Interviewer: What chemical problem does this site on the regulatory protein GemA, from Alphaproteobacteria, pose for a binder?

Designer: It is a largely helical surface where nonpolar side chains lie among lysines, arginines and a glutamate. A binder has to cover the greasy parts while accommodating the charges beside them. All structures and outcomes here come from computation, not from experiment.

Interviewer: The target sequence is: MAHTAAWHKANRAIRAACKERHIDEDQRKLIMEDVTGKTSSRDCTAQELESVLDSINGQTQQRHDFKPATKAYVRLIWALWNDLDSRGGVKFDDTRQGLVFFVNKFRSKDKQLADPRQLDWLTYKEATPIIEAIKNMIERLKKGKP

The starting minibinder, 67 residues long, is: MSPFELFRASLKSEENRREFDRLEAEFRAEGFNDVEVFALIFTDMGKSDDFDEDLWFELFYRLLAAQ

The predicted pose of the binder on its target:
């Protein structure tokens, strides 16, 4: 596909935003797939790339009634946490803040998350062990074990 | 003894102990911390014949509490 000037501008902006936010190539592909259904920028229109850029930039913008675009692996974490909760595996009164406390056990003291909206700050690499841990906790409960 | 040393000692076969060591070294080389490495090891070894799941969860929760 021949790419327009707008396409090249959007593609450069995505690469700069990923560098600034420490988003690696695997995470960028997940974000792009989540927003566009495609994993390669070559297959995206300029408008699709602008949507990807907005998603990347929205991760740091938080408003009371607005939520930034959520990464696929963060959505998976929420789905697994809610499944764990439905089985009685979440021992926190506030289920949403309970996930933040759980995730913070995997994070260094100087990188603690404050609230559920900040789960979008997780990289793919950081999310993987959290996802696996919740899956394992769910499977244990399915066996009737505490 | 660390949760890693305690769990490794519970594995009865030398093959599984070598696999545990290999996985731990691999994940640490990728930059994962103690909690992350311990979680990832379960996914890879949790179906082994001598994997003591009850002990693993006890030690995992100790790691979480010590964070």
């Amino acid at each position: 596909m021949a790419h327009t000037a707008a396409w090249h501008k959007a593609n450069r902006a995505i690469r700069a935003a990923c560098k600034e936010r420490h988003i690696d190539e695997d995470q960028r592909k997940l974000i792009m797939e989540d927003v566009t259904g495609k994993t390669s920028s070559r297959d995206c229109t300029a408008q699709e790339l602008e949507s990807v850029l907005d998603s990347i930039n929205g991760q740091t913008q938080q408003r009371h009634d607005f939520k930034p675009a959520t990464k696929a692996y963060v959505r998976l974490i929420w789905a697994l946490w809610n499944d764990l909760d439905s089985r009685g595996g979440v021992k926190f009164d506030d289920t949403r803040q309970g996930l933040v406390f759980f995730v913070n056990k995997f994070r260094s003291k100087d990188k603690q998350l404050a609230d559920p909206r900040q789960l979008d700050w997780l990289t793919y690499k950081e999310a993987t062990p959290i996802i696996e841990a919740i899956k394992n906790m769910i499977e244990r409960l399915k066996k009737g074990k505490p | 003894m660390s949760p890693f040393e305690l769990f490794r000692a519970s594995l009865k076969s030398e093959e599984n102990r070598r696999e545990f060591d290999r996985l731990e070294a691999e994940f640490r080389a990728e930059g994962f911390n103690d909690v992350e490495v311990f979680a990832l090891i379960f996914t890879d070894m949790g179906k082994s014949d001598d994997f003591d799941e009850d002990l693993w969860f006890e030690l995992f929760y100790r790691l979480l509490a010590a964070q």

Each mutant is compared with the best design so far, the reference. The first combines Ala39→Pro, Asp54→Glu and Tyr61→Glu in the binder. What do the original residues do?

Designer: Ala39 in helix 3 rests on the target's Pro129. In helix 4, Asp54 forms salt bridges with target Arg140 and Lys145, and Tyr61 grazes target Met137. The mutant is far inferior by the score, with no reliable binding mode. Proline may disrupt helix 3, but the three effects cannot be separated.

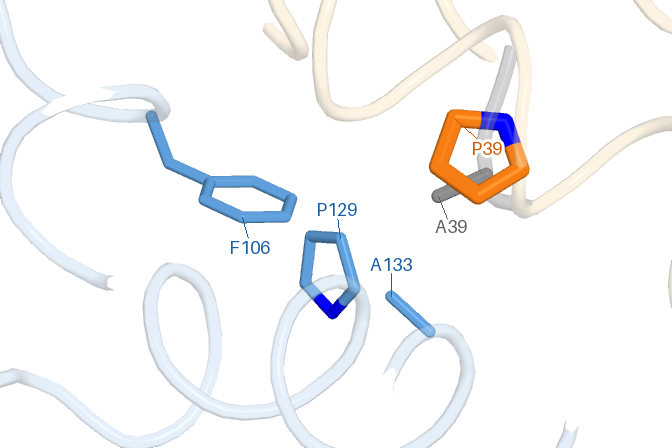
Ala39→Pro overlaid on the reference pose, with the old side chain gray, the new one orange, and target Phe106, Pro129 and Ala133 blue. In every panel, a dashed line is a polar contact in that particular model; some don't hold up in repeat predictions, and the text doesn't count them.

Interviewer: What about Phe27→Tyr, Asn33→Ser and Thr43→Lys together?

Designer: Phe27 in helix 2 has no steady target contact. Asn33, in a loop, hydrogen-bonds to the backbone of target Phe106, and Thr43 in helix 3 touches and hydrogen-bonds to target Glu132. Predicted affinity increases, and this becomes the reference. Tyr27 makes no lasting contact, Ser33 only brushes Phe106, and Lys43 lies against Glu132. Opposite charges there may help, though no single swap can be credited.

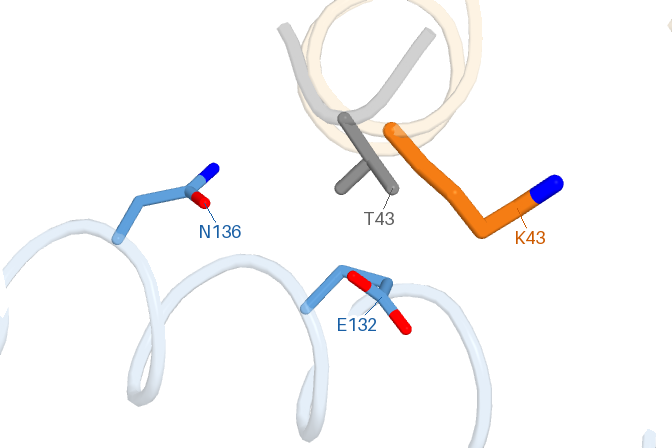
Thr43→Lys with target Glu132 and Asn136.

Interviewer: How does Phe42→Met fare?

Designer: Phe42, in helix 3, lies against target Asn136. Computed binding goes down sharply. Methionine reaches the same residue, so the contacts alone don't explain the loss. Perhaps a rigid, flat ring covers that spot better than a flexible chain.

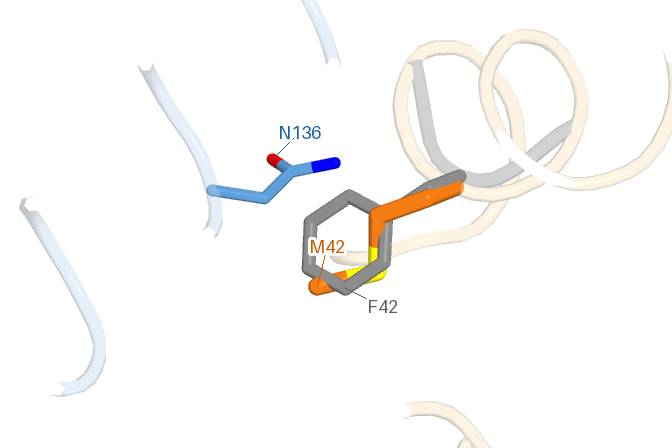
Phe42→Met beside target Asn136.

Interviewer: And Val35→Ser, in the same helix?

Designer: Val35 sits against the ring of target Phe106. By the model, this mutant is much less likely to bind, and it finds no dependable placement. A small polar side chain probably cannot replace valine's nonpolar contact with the ring.

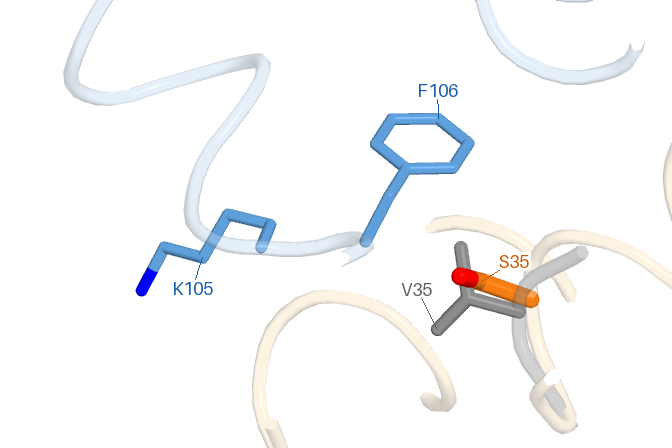
Val35→Ser overlaid on the reference pose, with target Lys105 and Phe106.

Interviewer: What happens with the charge reversal Glu36→Lys?

Designer: Glu36, also in helix 3, touches target Phe106 and Pro129 in this reference. Predicted affinity decreases greatly, and the complex is too uncertain to read. One plausible cause is repulsion from a surface already rich in lysines.

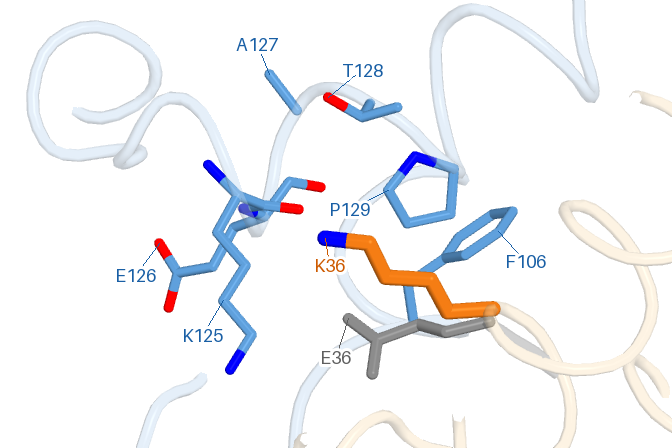
Glu36→Lys overlaid on the reference pose, with target Phe106 and Lys125 through Pro129.

Interviewer: Suppose Asp34→Ser, Phe42→Met and Phe57→Leu come together.

Designer: Asp34 in helix 3 has no regular partner, Phe42 meets target Asn136, and Phe57 in helix 4 spans target Asn136, Met137 and Arg140. The combination is far inferior by the score and yields no trustworthy pose. Phe42→Met is very costly by itself, so this says little about the other two swaps.

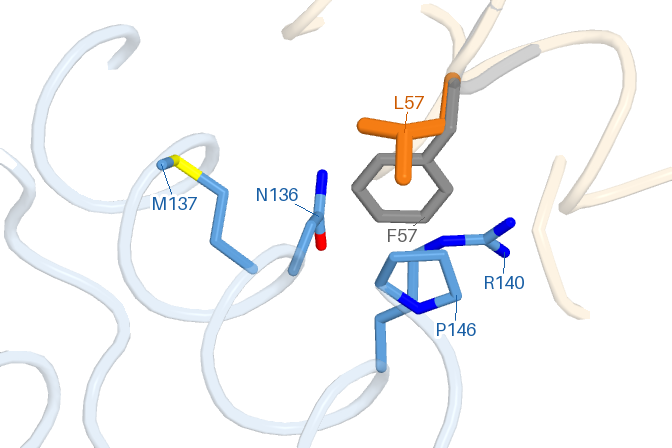
Phe57→Leu overlaid on the reference pose, with target Asn136, Met137, Arg140 and Pro146.

Interviewer: What does Ser33→Asn do?

Designer: It returns the starting residue to the loop, where serine only skims target Phe106. Computed binding goes up, making this the reference. Asn33 regains its hydrogen bond to the Phe106 backbone, presumably because the amide reaches farther than a hydroxyl. The earlier gain therefore seems to come from Tyr27, Lys43 or both, and both stay.

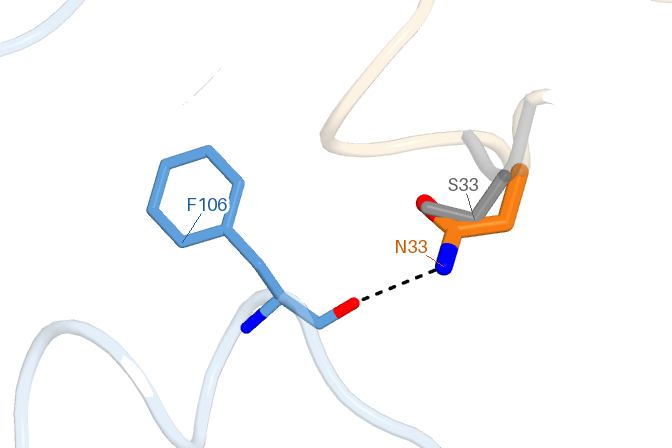
Ser33→Asn near target Phe106, with the previous binder overlaid on the new pose.

Interviewer: What about Tyr27→Glu?

Designer: Tyr27 has no persistent contact with the target. The mutant is less likely to bind, by the model. Glutamate has none either, so the contacts offer no explanation. An aromatic ring here may support the binder's own fold.

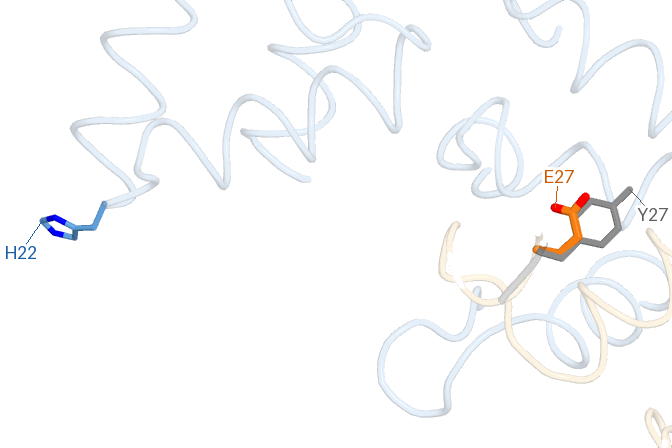
Tyr27→Glu with target His22.

Interviewer: And Asp54→Asn, which exchanges an acid for an amide?

Designer: Asp54 pairs with target Arg140 and Lys145. Predicted affinity decreases. Asparagine holds a hydrogen bond to Arg140, but both salt bridges are gone. Since the two side chains are nearly the same size, the negative charge is probably what matters.

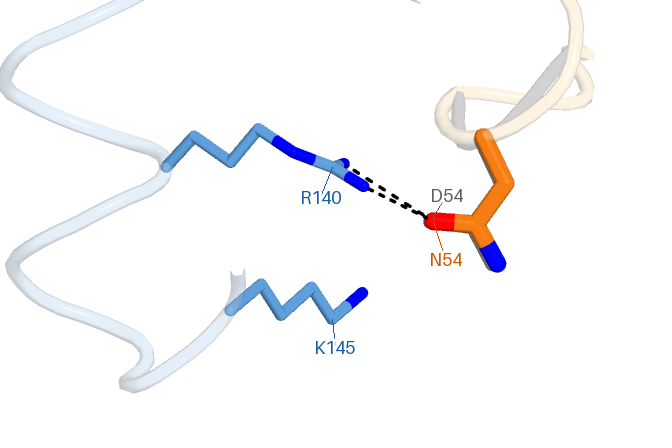
Asp54→Asn with target Arg140 and Lys145.

Interviewer: How does Phe57→Met compare?

Designer: The Phe57 ring lies across target Asn136, Met137 and Arg140. Computed binding goes down steeply, and no convincing complex emerges. Methionine is also hydrophobic, which suggests that the ring's breadth and stiffness count as well as its greasiness.

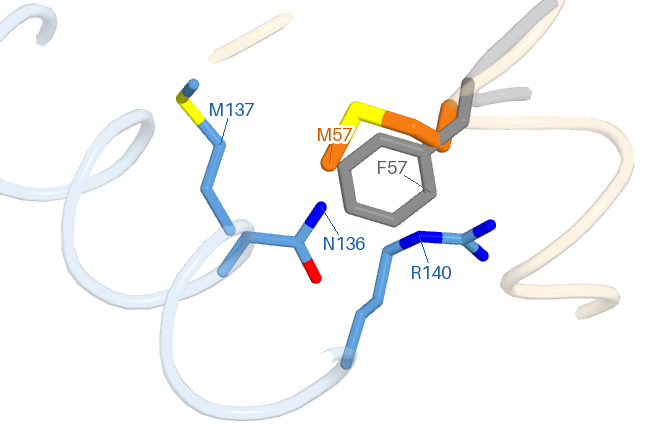
Phe57→Met with target Asn136, Met137 and Arg140.

Interviewer: What about Gln67→Glu, at the binder's C-terminus?

Designer: Gln67 leans on target Lys105. The swap is inferior by the score. Glutamate still touches Lys105 but gains no salt bridge, and the contacts don't account for the decline. Placing an acid near a lysine evidently does not guarantee a useful pair.

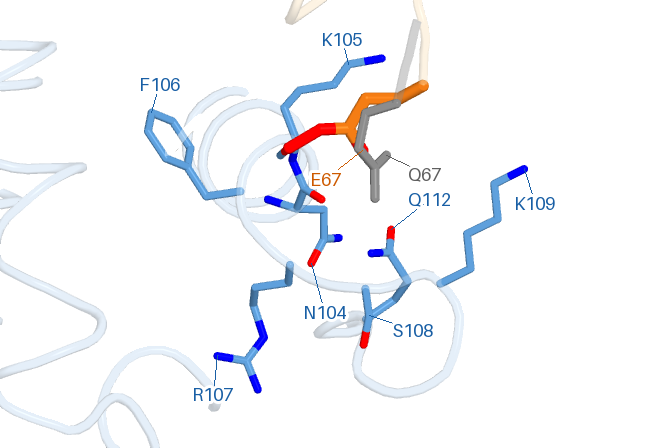
Gln67→Glu with target Asn104 through Lys109, and Gln112.

Interviewer: What follows from Lys43→Pro?

Designer: In this reference, Lys43 touches target His22 and Glu132. The model rates the mutant far less likely to bind. Pro43 keeps only the Glu132 contact, while binder Leu40 picks up target Thr128 and binder Leu64 picks up target Phe106. Proline lacks the backbone hydrogen that a helix uses for bonding, so these shifts may reflect a distorted helix 3.

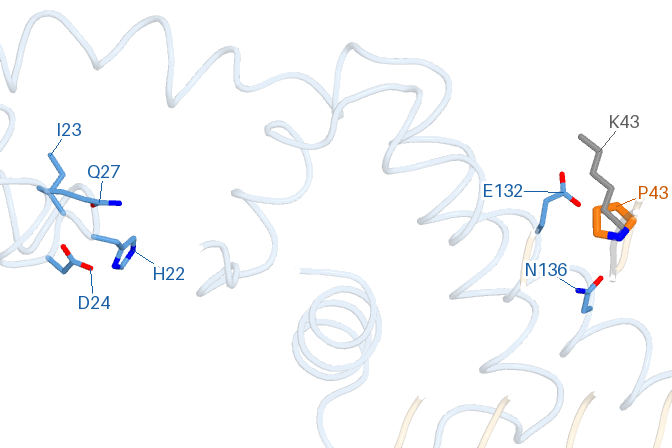
Lys43→Pro with target residues including His22, Glu132 and Asn136.

Interviewer: How about Glu30→Arg, Leu40→Ile and Phe42→Asn at once?

Designer: Glu30 in helix 2 makes a backbone hydrogen bond to target Lys125. In helix 3, Leu40 meets target Pro129 and Phe42 meets target Asn136. There is a large decrease in predicted affinity, yet all three positions keep their partners, leaving the cause unclear. Losing the ring at 42 would fit the Phe42→Met result, but the other swaps may contribute.

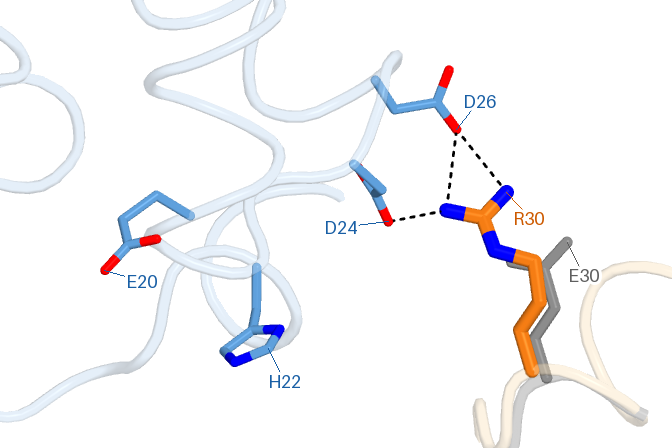
Glu30→Arg with target Glu20, His22, Asp24 and Asp26.

Interviewer: And Leu64→Glu, in helix 4?

Designer: Leu64 rests against target Lys105. Computed binding goes far down, with no credible pose. Leucine probably covers the hydrocarbon stretch of that lysine, close to target Phe102 and Phe106, where a carboxylate would be costly to strip of water.

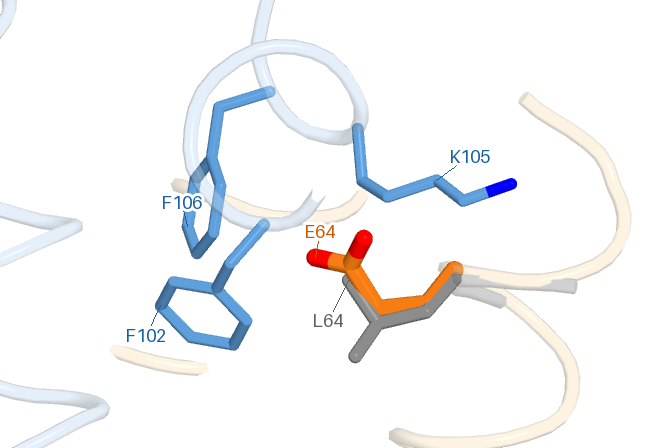
Leu64→Glu overlaid on the reference pose, with target Phe102, Lys105 and Phe106.

Interviewer: What does Glu36→Ala do?

Designer: Glu36 now lies against target Pro129. The mutant is superior by the score and becomes the reference. Ala36 keeps that contact. Binder Asn33 moves its hydrogen bond from the backbone of target Phe106 to that of Lys105, and settles against Phe106. Binder Leu64 gains target Phe102, while binder Phe60 loses Phe106. Given the lysine result, I infer that this position suits a small, uncharged, helix-favoring residue better than a long one of either charge.

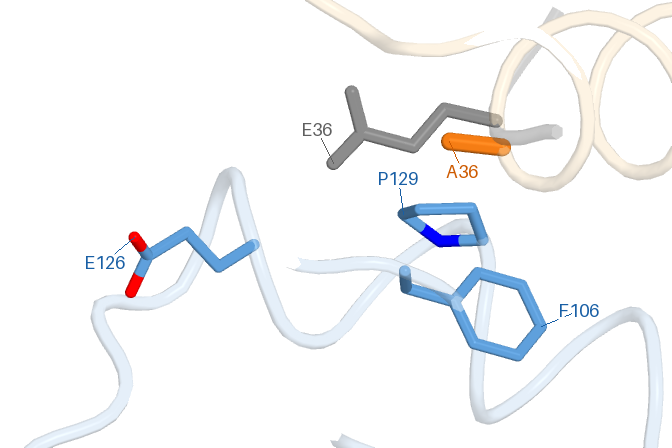
Glu36→Ala with target Phe106, Glu126 and Pro129.

Interviewer: How does Phe32→Arg fare?

Designer: Phe32, in the loop before helix 3, nestles against target Lys125 and Pro129. Binding becomes much less likely, by the model, and no clear arrangement remains. Arginine likely gives up the ring's fit against proline while bringing positive charge near Lys125.

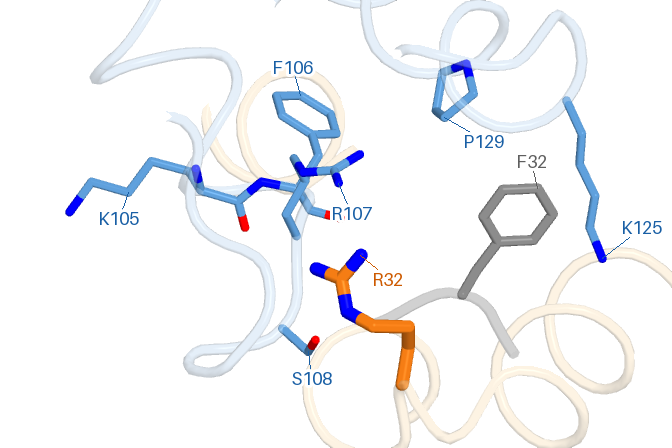
Phe32→Arg overlaid on the reference pose, with target residues including Phe106, Lys125 and Pro129.

Interviewer: And Phe32→Tyr?

Designer: The same contacts with target Lys125 and Pro129 are involved. Predicted affinity is essentially unchanged, so the reference keeps phenylalanine. Tyrosine preserves both contacts and adds a hydrogen bond to the Lys125 backbone. That bond may merely repay the cost of taking the hydroxyl out of water.

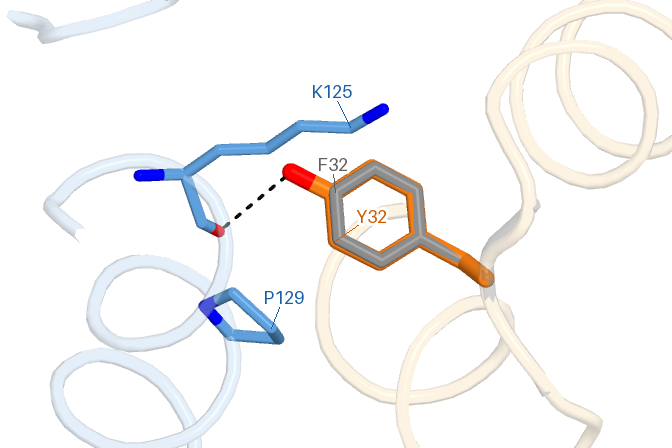
Phe32→Tyr with target Lys125 and Pro129, the previous binder overlaid on the new pose.

Interviewer: Which design comes out best overall?

Designer: The one carrying Phe27→Tyr, Glu36→Ala and Thr43→Lys. It is far superior to the start by the score, and its interface is predicted with confidence.

Its sequence is: MSPFELFRASLKSEENRREFDRLEAEYRAEGFNDVAVFALIFKDMGKSDDFDEDLWFELFYRLLAAQ

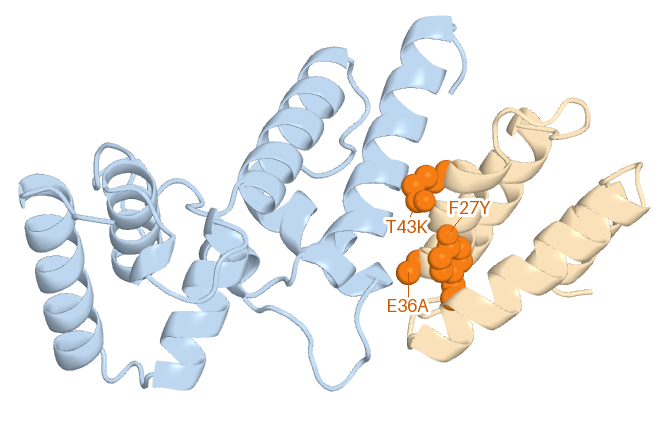
The whole final complex, with the target pale blue, the binder pale orange, and side chains that differ from the start as orange spheres.

Interviewer: So what does this target want from a binder?

Designer: The predictions favor aromatic rings at binder positions 42 and 57, against target Asn136 and, for 57, also Met137 and Arg140. They favor another ring at 32, either phenylalanine or tyrosine, which joins binder Ala36, Ala39 and Leu40 around target Pro129. Nonpolar Val35 and Leu64 on the binder cover the target's Phe102, Lys105 and Phe106 patch.

Among the binder's polar positions, they favor asparagine at 33 to reach the target backbone, aspartate at 54 facing target Arg140 and Lys145, and glutamine over glutamate at 67. The gain from Tyr27 and Lys43 is supported only for the pair. The predictions argue against proline in helix 3, methionine in place of the rings at 42 and 57, serine at 35, glutamate at 27 or 64, and positive charge at 32 or 36.